# Tuning a nanobody against a Duodenibacillus HTH protein

The target is an HTH domain-containing protein from Duodenibacillus, possibly just one domain of it.

Target sequence: MPRTGKAELVRLSFRILAAVDAEFLTRHELADRFGVSPQIVGRQIRFLRDSMGVRMKTVTGYGYEVAEWGILDREKFLMWVADTDTETVKAAKN

Starting nanobody, numbered sequentially like the target: EVQLVESGGGVVQPGGSLRLSCVASRIPLHRLIMAWYRQTPGNQRDWLATIINPSRIEYADSVKGRFTVSRDNAKNTVYLQMNSLRPEDTALYYCRDEKNKYWGQGTLVTVSS

In silico complex, binder last:
Amino acid sequence: MPRTGKAELVRLSFRILAAVDAEFLTRHELADRFGVSPQIVGRQIRFLRDSMGVRMKTVTGYGYEVAEWGILDREKFLMWVADTDTETVKAAKN
Amino acid sequence: EVQLVESGGGVVQPGGSLRLSCVASRIPLHRLIMAWYRQTPGNQRDWLATIINPSRIEYADSVKGRFTVSRDNAKNTVYLQMNSLRPEDTALYYCRDEKNKYWGQGTLVTVSS
Repeated sequence: MPRTGKAELVRLSFRILAAVDAEFLTRHELADRFGVSPQIVGRQIRFLRDSMGVRMKTVTGYGYEVAEWGILDREKFLMWVADTDTETVKAAKN
Repeated sequence: EVQLVESGGGVVQPGGSLRLSCVASRIPLHRLIMAWYRQTPGNQRDWLATIINPSRIEYADSVKGRFTVSRDNAKNTVYLQMNSLRPEDTALYYCRDEKNKYWGQGTLVTVSS
């Protein structure tokens, strides 16, 4: 049986996506925020691209930006994340 | 396609304070990388500060400790709080969207007795 469940990996990918939508973050800043390696962050970014068509681009020196949302509806995704996973959406802001 | 409008410039005595505002339009502020620059006649624009995200704000050494950048996403506005002003701070102050490389028109700050 897998040590890290697919649900846990998908949840992490959604946390990363919500964080990148909310502010400019580098791979290392994402890794630090979620307590994972930059390599694991990279895998989740590839998962979002390959499985859902979510494309991120690097703004050199500043971090990631969501370029395409693929099969996801941004507004519905953010509402869902706010309701079920508050860690990414509750980033200390205003 | 972003529009930037600076305001809050004026005449102030040495040692005084002034707060500049930069209102962005058409693009939400959290999707912008906002910076402040200033320019004196005959010189290049000097970088002063950049806000990348709430945890990553950078300042030029010349203004660190005297100038503070902040933002208010609800008003789509970035601020430059300038304290302990000196005559050499006299300049035209610009905000810039570093991602898209757009400039505002500038607001004049004069520090004079």

All structures and outcomes here are computed predictions, with no experimental check.

## CDR3 and CDR1 near the target's E65

Step 1 swaps N to Y at position 100 and K to G at position 101, where neither CDR3 residue steadily touches the target. How should the variant rank in predicted binding against the starting design, the best so far?

Result: About level, so neither swap is kept. The new residues make no steady contact either, which probably explains the tie.

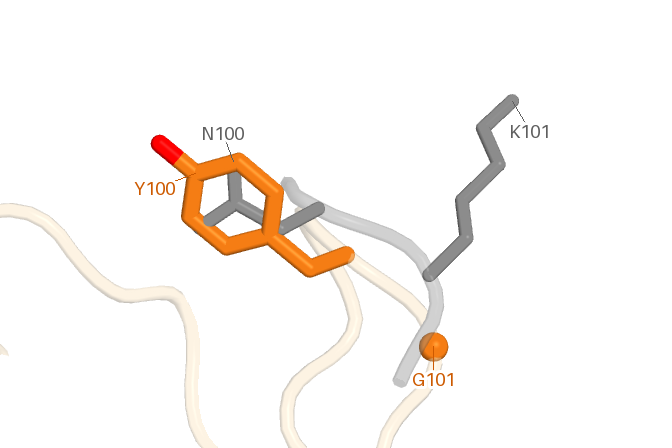
N to Y at position 100 and K to G at position 101, with no target residue near enough to draw; close-ups show old side chains in gray, new ones in orange and target residues in blue. Only one of the repeated predictions is pictured each time, with dashes for its possible hydrogen bonds; only those that persist from model to model count as bonds in the text.

Step 2 swaps K to R at position 99. This CDR3 lysine rests against the target's F24 and V59 and forms a salt bridge with its E65. Is the variant likely to gain or lose affinity?

Result: Likely neither, and the swap is set aside. R99 keeps the salt bridge but loses the packing and comes near the target's similarly charged K57. Preserving the charge pair may be what matters most.

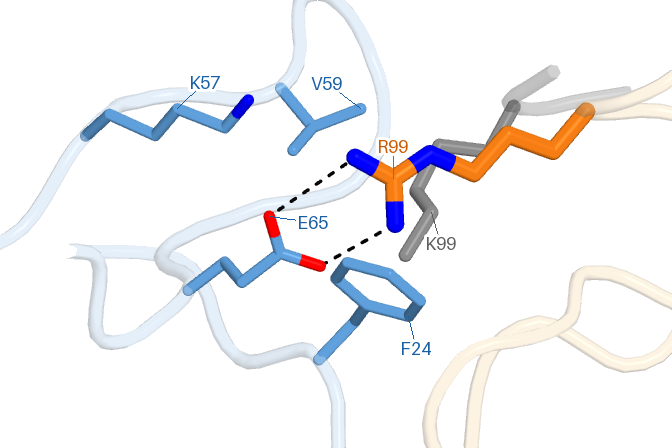
K to R at position 99, with target F24, K57, V59 and E65.

Step 3 swaps R to K at position 31 in CDR1, where the arginine only grazes the target's D21, F24 and E65. Does this weaken predicted binding?

Result: No, it is about unchanged, and R31 stays. The lysine forms a salt bridge with the target's D21 but also approaches its R74, so attraction and repulsion may cancel.

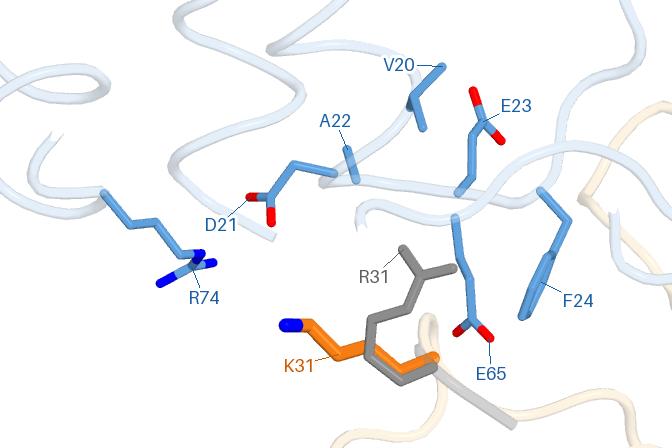
R to K at position 31, with target residues including D21, F24, E65 and R74.

## Around the target's F24 and Y62

Step 4 swaps E to I at position 98, a CDR3 residue that just brushes the target's Y62. How does this affect the computed favourability of binding?

Result: It goes down, and the swap is dropped. The variant has no reliable placement on the target. So faint a contact does not explain the loss, though the glutamate may help shape its loop.

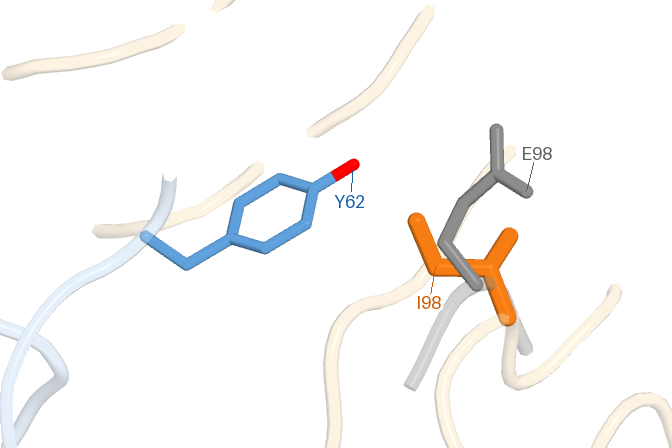
E to I at position 98, with target Y62.

Step 5 swaps N to S at position 53 in CDR2. The asparagine lies against the target's E23 and hydrogen bonds to the backbone of its F24. Is it true that the variant and the best design so far are predicted to bind about equally?

Result: False; the variant is predicted to bind worse and is discarded. Its position on the target is uncertain. Serine is polar too, but may be too short to reach that backbone.

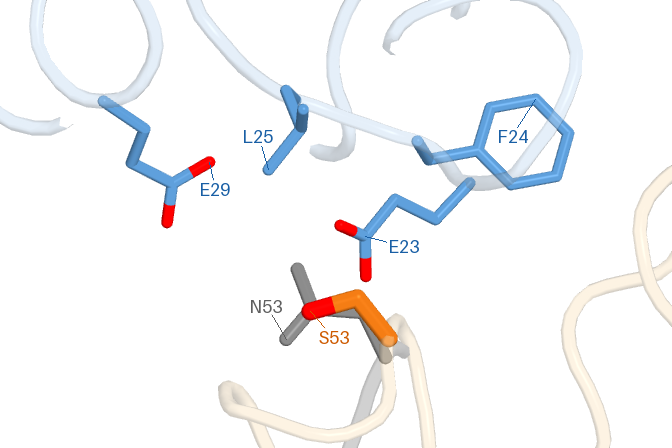
N to S at position 53, with target E23, F24, L25 and E29.

Step 6 swaps R to K at position 31, I to W at position 33 and E to I at position 98. The binder's R31 and E98 make only glancing contacts, while its I33, in CDR1, nestles against the target's F24 and Y62. Where should this variant rank in predicted binding?

Result: Far below the best design so far, with no convincing bound arrangement, so nothing is kept. Alone, the swap at 31 is neutral and the one at 98 harmful. The deeper fall may reflect tryptophan crowding the two target rings, but that swap is not isolated.

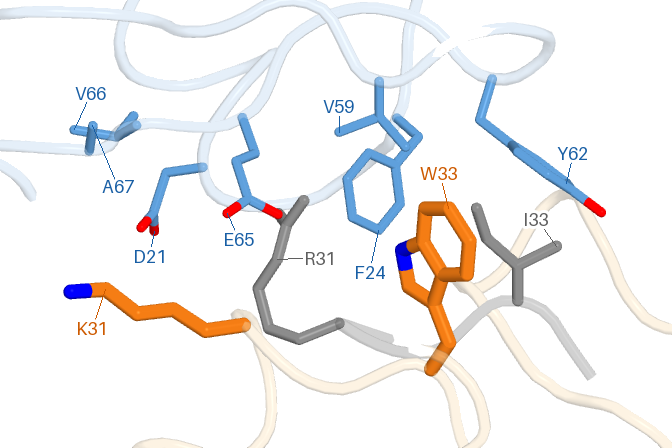
R to K at position 31 and I to W at position 33, with target residues including D21, F24, Y62 and E65.

Step 7 swaps L to F at position 32 and I to F at position 33. The binder's L32 skims the target's F24, and its I33 sits against both F24 and Y62. Is affinity likely to rise or fall?

Result: It is likely to fall sharply, and both swaps are dropped. No dependable complex emerges. Aromatic rings often pack well together, but two more may not fit here, and either could be responsible.

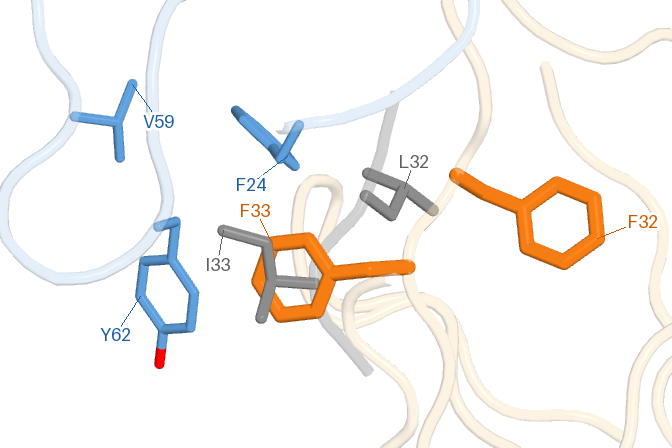
L to F at position 32 and I to F at position 33, with target F24, V59 and Y62.

Step 8 swaps I to G at position 33 and I to V at position 52. Both isoleucines touch the target's Y62, the latter from CDR2, and I33 also meets its F24. Does the pair make a weaker binder?

Result: Yes, weaker in the prediction, so it is not kept. The binding geometry becomes unclear. Both swaps remove nonpolar surface, and glycine removes a whole side chain, which plausibly leaves the rings poorly covered.

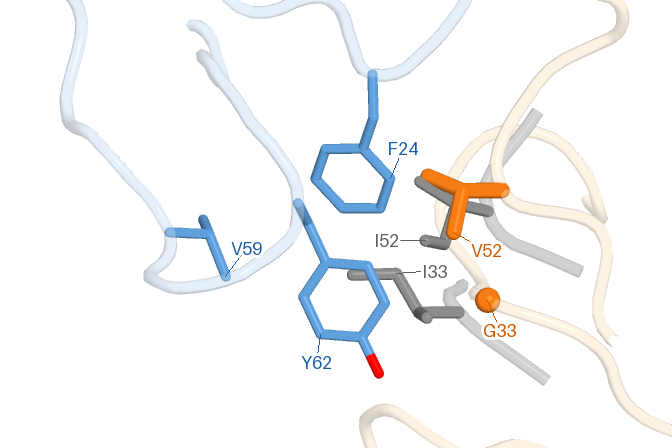
I to G at position 33 and I to V at position 52, with target F24, V59 and Y62.

Step 9 swaps I to M at position 52, changing only this partner of the target's Y62. What happens to the computed favourability of binding?

Result: It goes down, and I52 stays. The variant cannot be placed with confidence. Methionine is also hydrophobic, but it is longer, unbranched and more flexible, so shape probably matters here.

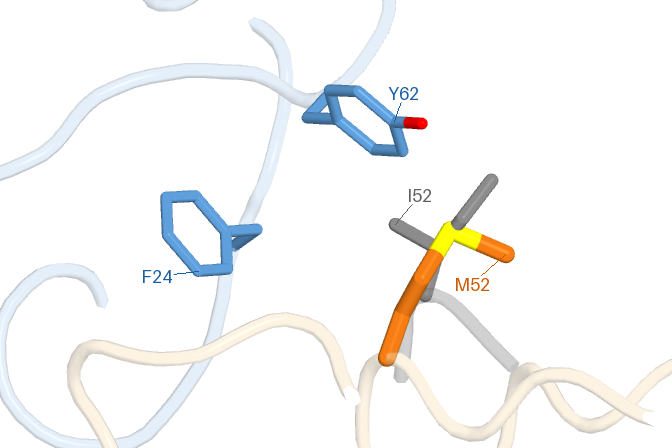
I to M at position 52, with target F24 and Y62.

Step 10 swaps M to L at position 34, I to V at position 52 and I to T at position 57. Of these binder residues, only I52 steadily touches the target, at Y62. True or false: this variant is predicted to bind about as well as the best design so far?

Result: True, and the starting design stays. V52 still leans on the target's Y62, while L34 and T57 make no lasting contact. Valine branches like isoleucine and appears tolerated, which points toward the glycine as the trouble in step 8.

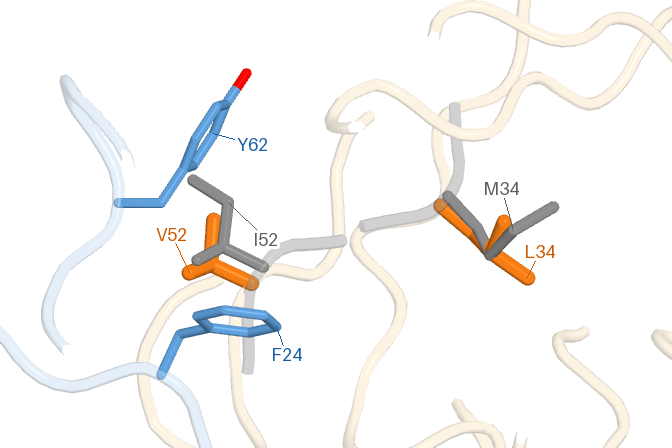
M to L at position 34 and I to V at position 52, with target F24 and Y62.

## The loops facing the target's E23, E29 and E65

Step 11 swaps P to R at position 54 in CDR2, where proline hardly reaches the target's E23. How should the variant rank in predicted binding?

Result: Above the starting design, so it becomes the best design so far. R54 forms a salt bridge with the target's E23 and hydrogen bonds to it through the binder's backbone, which proline, lacking an amide hydrogen, cannot do as a donor. These gains seem to outweigh the closeness of the target's positive R33.

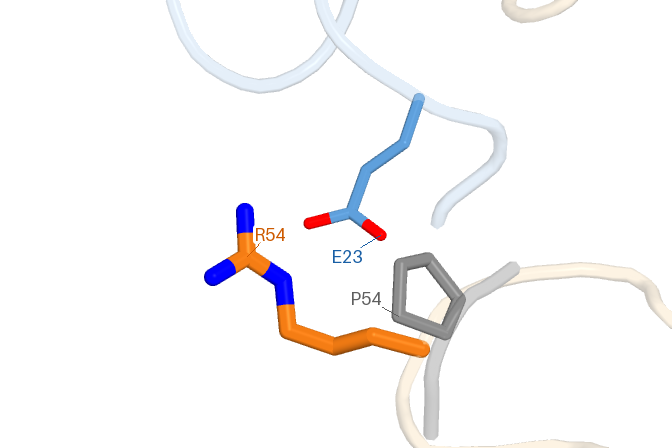
P to R at position 54, with target E23.

Step 12 swaps S to T at position 55, K to R at position 99 and N to Y at position 100. The binder's S55 and N100 have no steady contacts, while its K99 touches the target's F24 and V59 and pairs with E65. Should we expect a gain or a loss of affinity?

Result: A predicted gain, and all three swaps join R54 in the best design so far. T55 grazes the target's E29, and Y100 still has no steady contact. R99 meets the target's F24 and keeps the E65 salt bridge, though it lies near K57. The binder's unchanged R31 now pairs with E65 too, which may help. The swaps at 99 and 100 appear in earlier ties, but on a different background, so the credit cannot be divided.

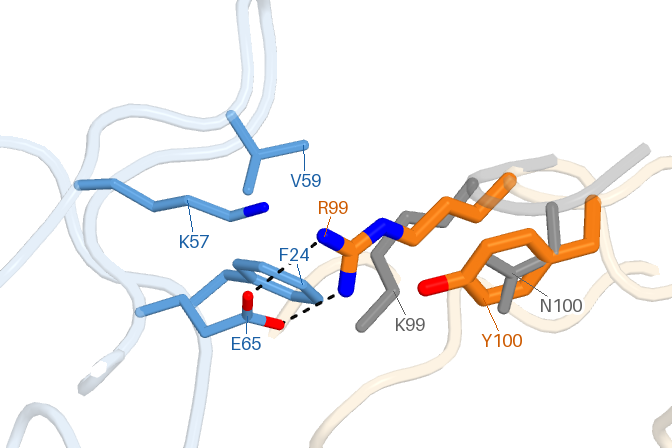
K to R at position 99 and N to Y at position 100, with target F24, K57, V59 and E65.

Step 13 swaps I to R at position 52, N to Y at position 53 and R to Y at position 54. The binder's I52 covers the target's Y62, and its R54 bonds to E23. Its N53 touches E23 and hydrogen bonds to the F24 backbone and, by now, to E29. Is predicted binding any weaker?

Result: Yes, much weaker, and none is kept. There is no trustworthy complex to inspect. A charge at a hydrophobic contact and two bulky rings in a hydrogen-bonding loop could each contribute.

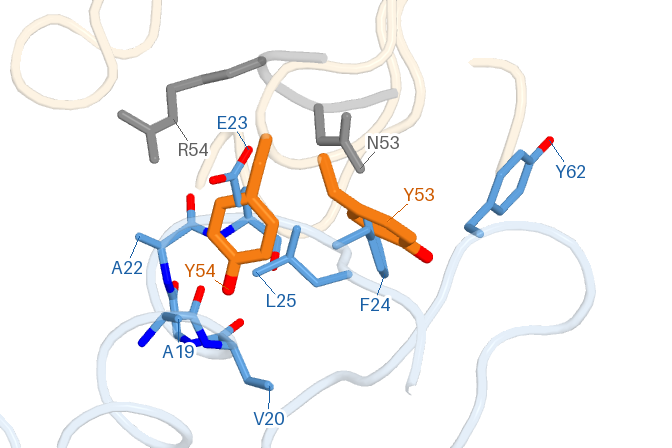
N to Y at position 53 and R to Y at position 54, overlaid on the earlier design's pose, with target residues including E23, F24, L25 and Y62.

Step 14 swaps I to D at position 33, I to W at position 52 and R to K at position 54. The isoleucines together cover the target's F24 and Y62, and the arginine pairs with its E23. How does the computed favourability of binding respond?

Result: It drops steeply, and the variant, which finds no clear seat on the target, is discarded. Lysine preserves the charge at 54, so the likelier causes are an acid against the rings and an oversized tryptophan, though neither is tested alone.

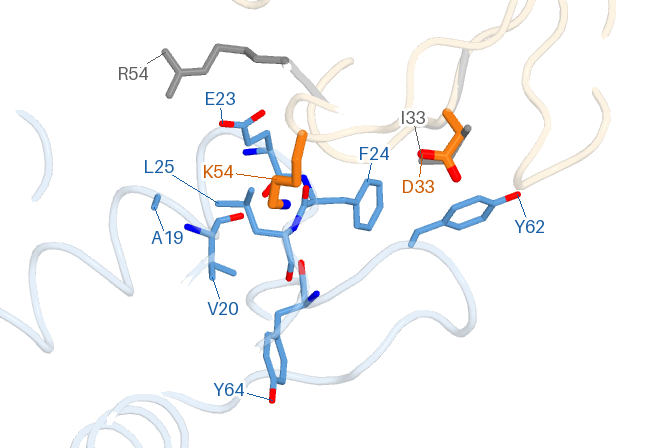
I to D at position 33 and R to K at position 54, overlaid on the earlier design's pose, with target residues including E23, F24 and Y62.

Step 15 swaps R to W at position 56. This CDR2 arginine lies along the target's E29 and Y62, forms a salt bridge with E29, and hydrogen bonds to the backbone of G61 and Y62. Is it true that predicted binding stays about the same?

Result: False; it is far worse, and R56 stays. The variant's docking is unresolved. Tryptophan offers surface for packing, but it has no charge and only one side-chain hydrogen-bond donor, so it probably cannot replace that network.

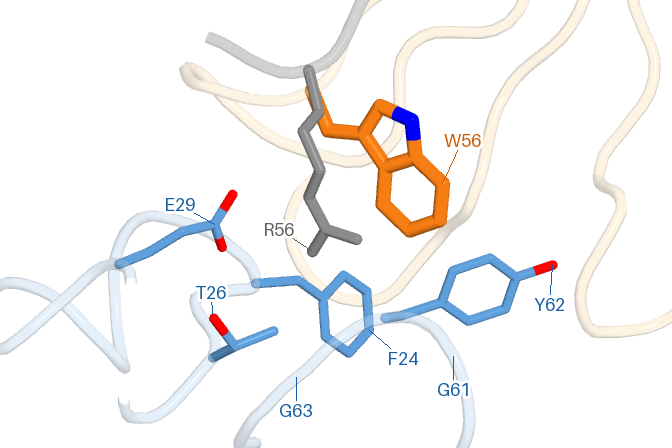
R to W at position 56, overlaid on the earlier design's pose, with target residues including E29, G61 and Y62.

Step 16 swaps R to S at position 54 and E to N at position 58. The binder's R54 has a salt bridge and a backbone hydrogen bond to the target's E23, and sits near its R33. The binder's E58 has no steady contact. Where should the variant rank in predicted binding?

Result: Above the best design so far, and both swaps carry forward. S54 keeps the backbone bond, adds a side-chain hydrogen bond to E23 and avoids the like-charge encounter with R33. N58 makes no steady contact, though it may still contribute. The salt bridge looks dispensable, suggesting that the backbone bond matters in step 11 too.

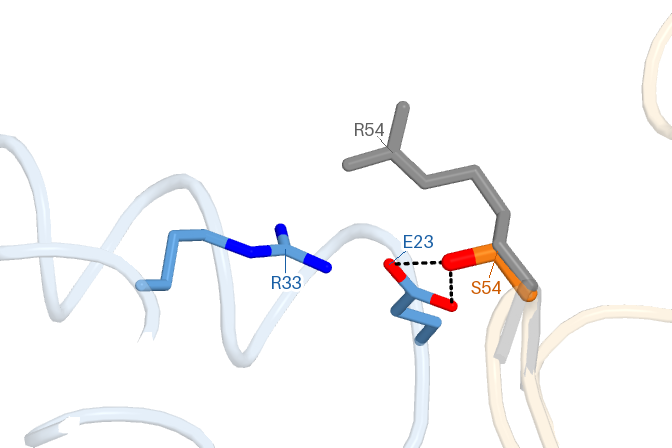
R to S at position 54, with target E23 and R33.

Step 17 swaps R to K at position 31 and N to R at position 53. The binder's R31 now pairs with the target's E65, while its N53 touches E23 and hydrogen bonds to E29 and the F24 backbone. Is the variant likely to gain or lose affinity?

Result: Likely to lose a great deal, so neither swap is kept. No credible binding mode appears. Arginine may be too long to reproduce asparagine's bonds, despite the nearby acids. Lysine at 31 is neutral in step 3, but that predates the E65 salt bridge, so it may share the blame.

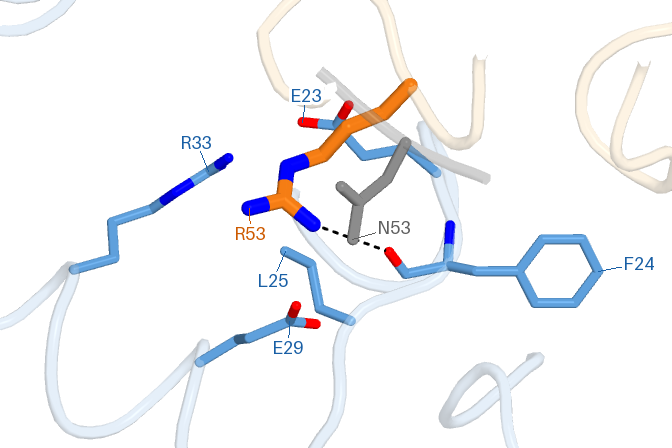
N to R at position 53, with target E23, F24, L25, E29 and R33.

## The whole interface

The best design overall comes from step 16: EVQLVESGGGVVQPGGSLRLSCVASRIPLHRLIMAWYRQTPGNQRDWLATIINSTRINYADSVKGRFTVSRDNAKNTVYLQMNSLRPEDTALYYCRDERYKYWGQGTLVTVSS

It differs from the start by S54, T55, N58, R99 and Y100. It is predicted to bind far better, with moderate confidence in the modelled interface.

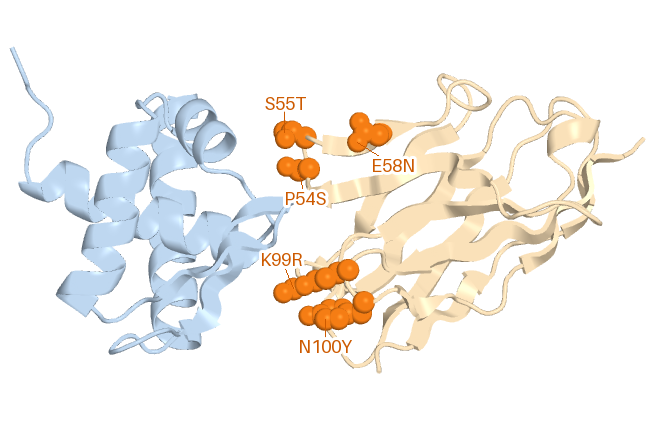
The final complex, with the target in pale blue, the binder in pale orange and the side chains that differ from the start as orange spheres.

The predictions favor a binder that covers the target's F24 and Y62 with compact, branched hydrophobic side chains: isoleucine at 33, and isoleucine or perhaps valine at 52.

Around that patch they favor well-fitted polar contacts. The binder's N53 bonds to the target's F24 backbone and E29, and its R56 ties E29 to the backbone of G61 and Y62. Position 54 appears to need a backbone hydrogen bond to E23, with serine in the best design. Arginines at 31 and 99 pair with the target's E65. The binder's H30 also contacts D21 and A22, and its framework R71 pairs with E23, though neither position is varied.

The predictions argue against replacing N53 or R56, and against methionine at 52 or isoleucine at 98. Aromatic or charged residues at 33 and 52, and glycine at 33, also look risky, although that evidence comes only from combined swaps.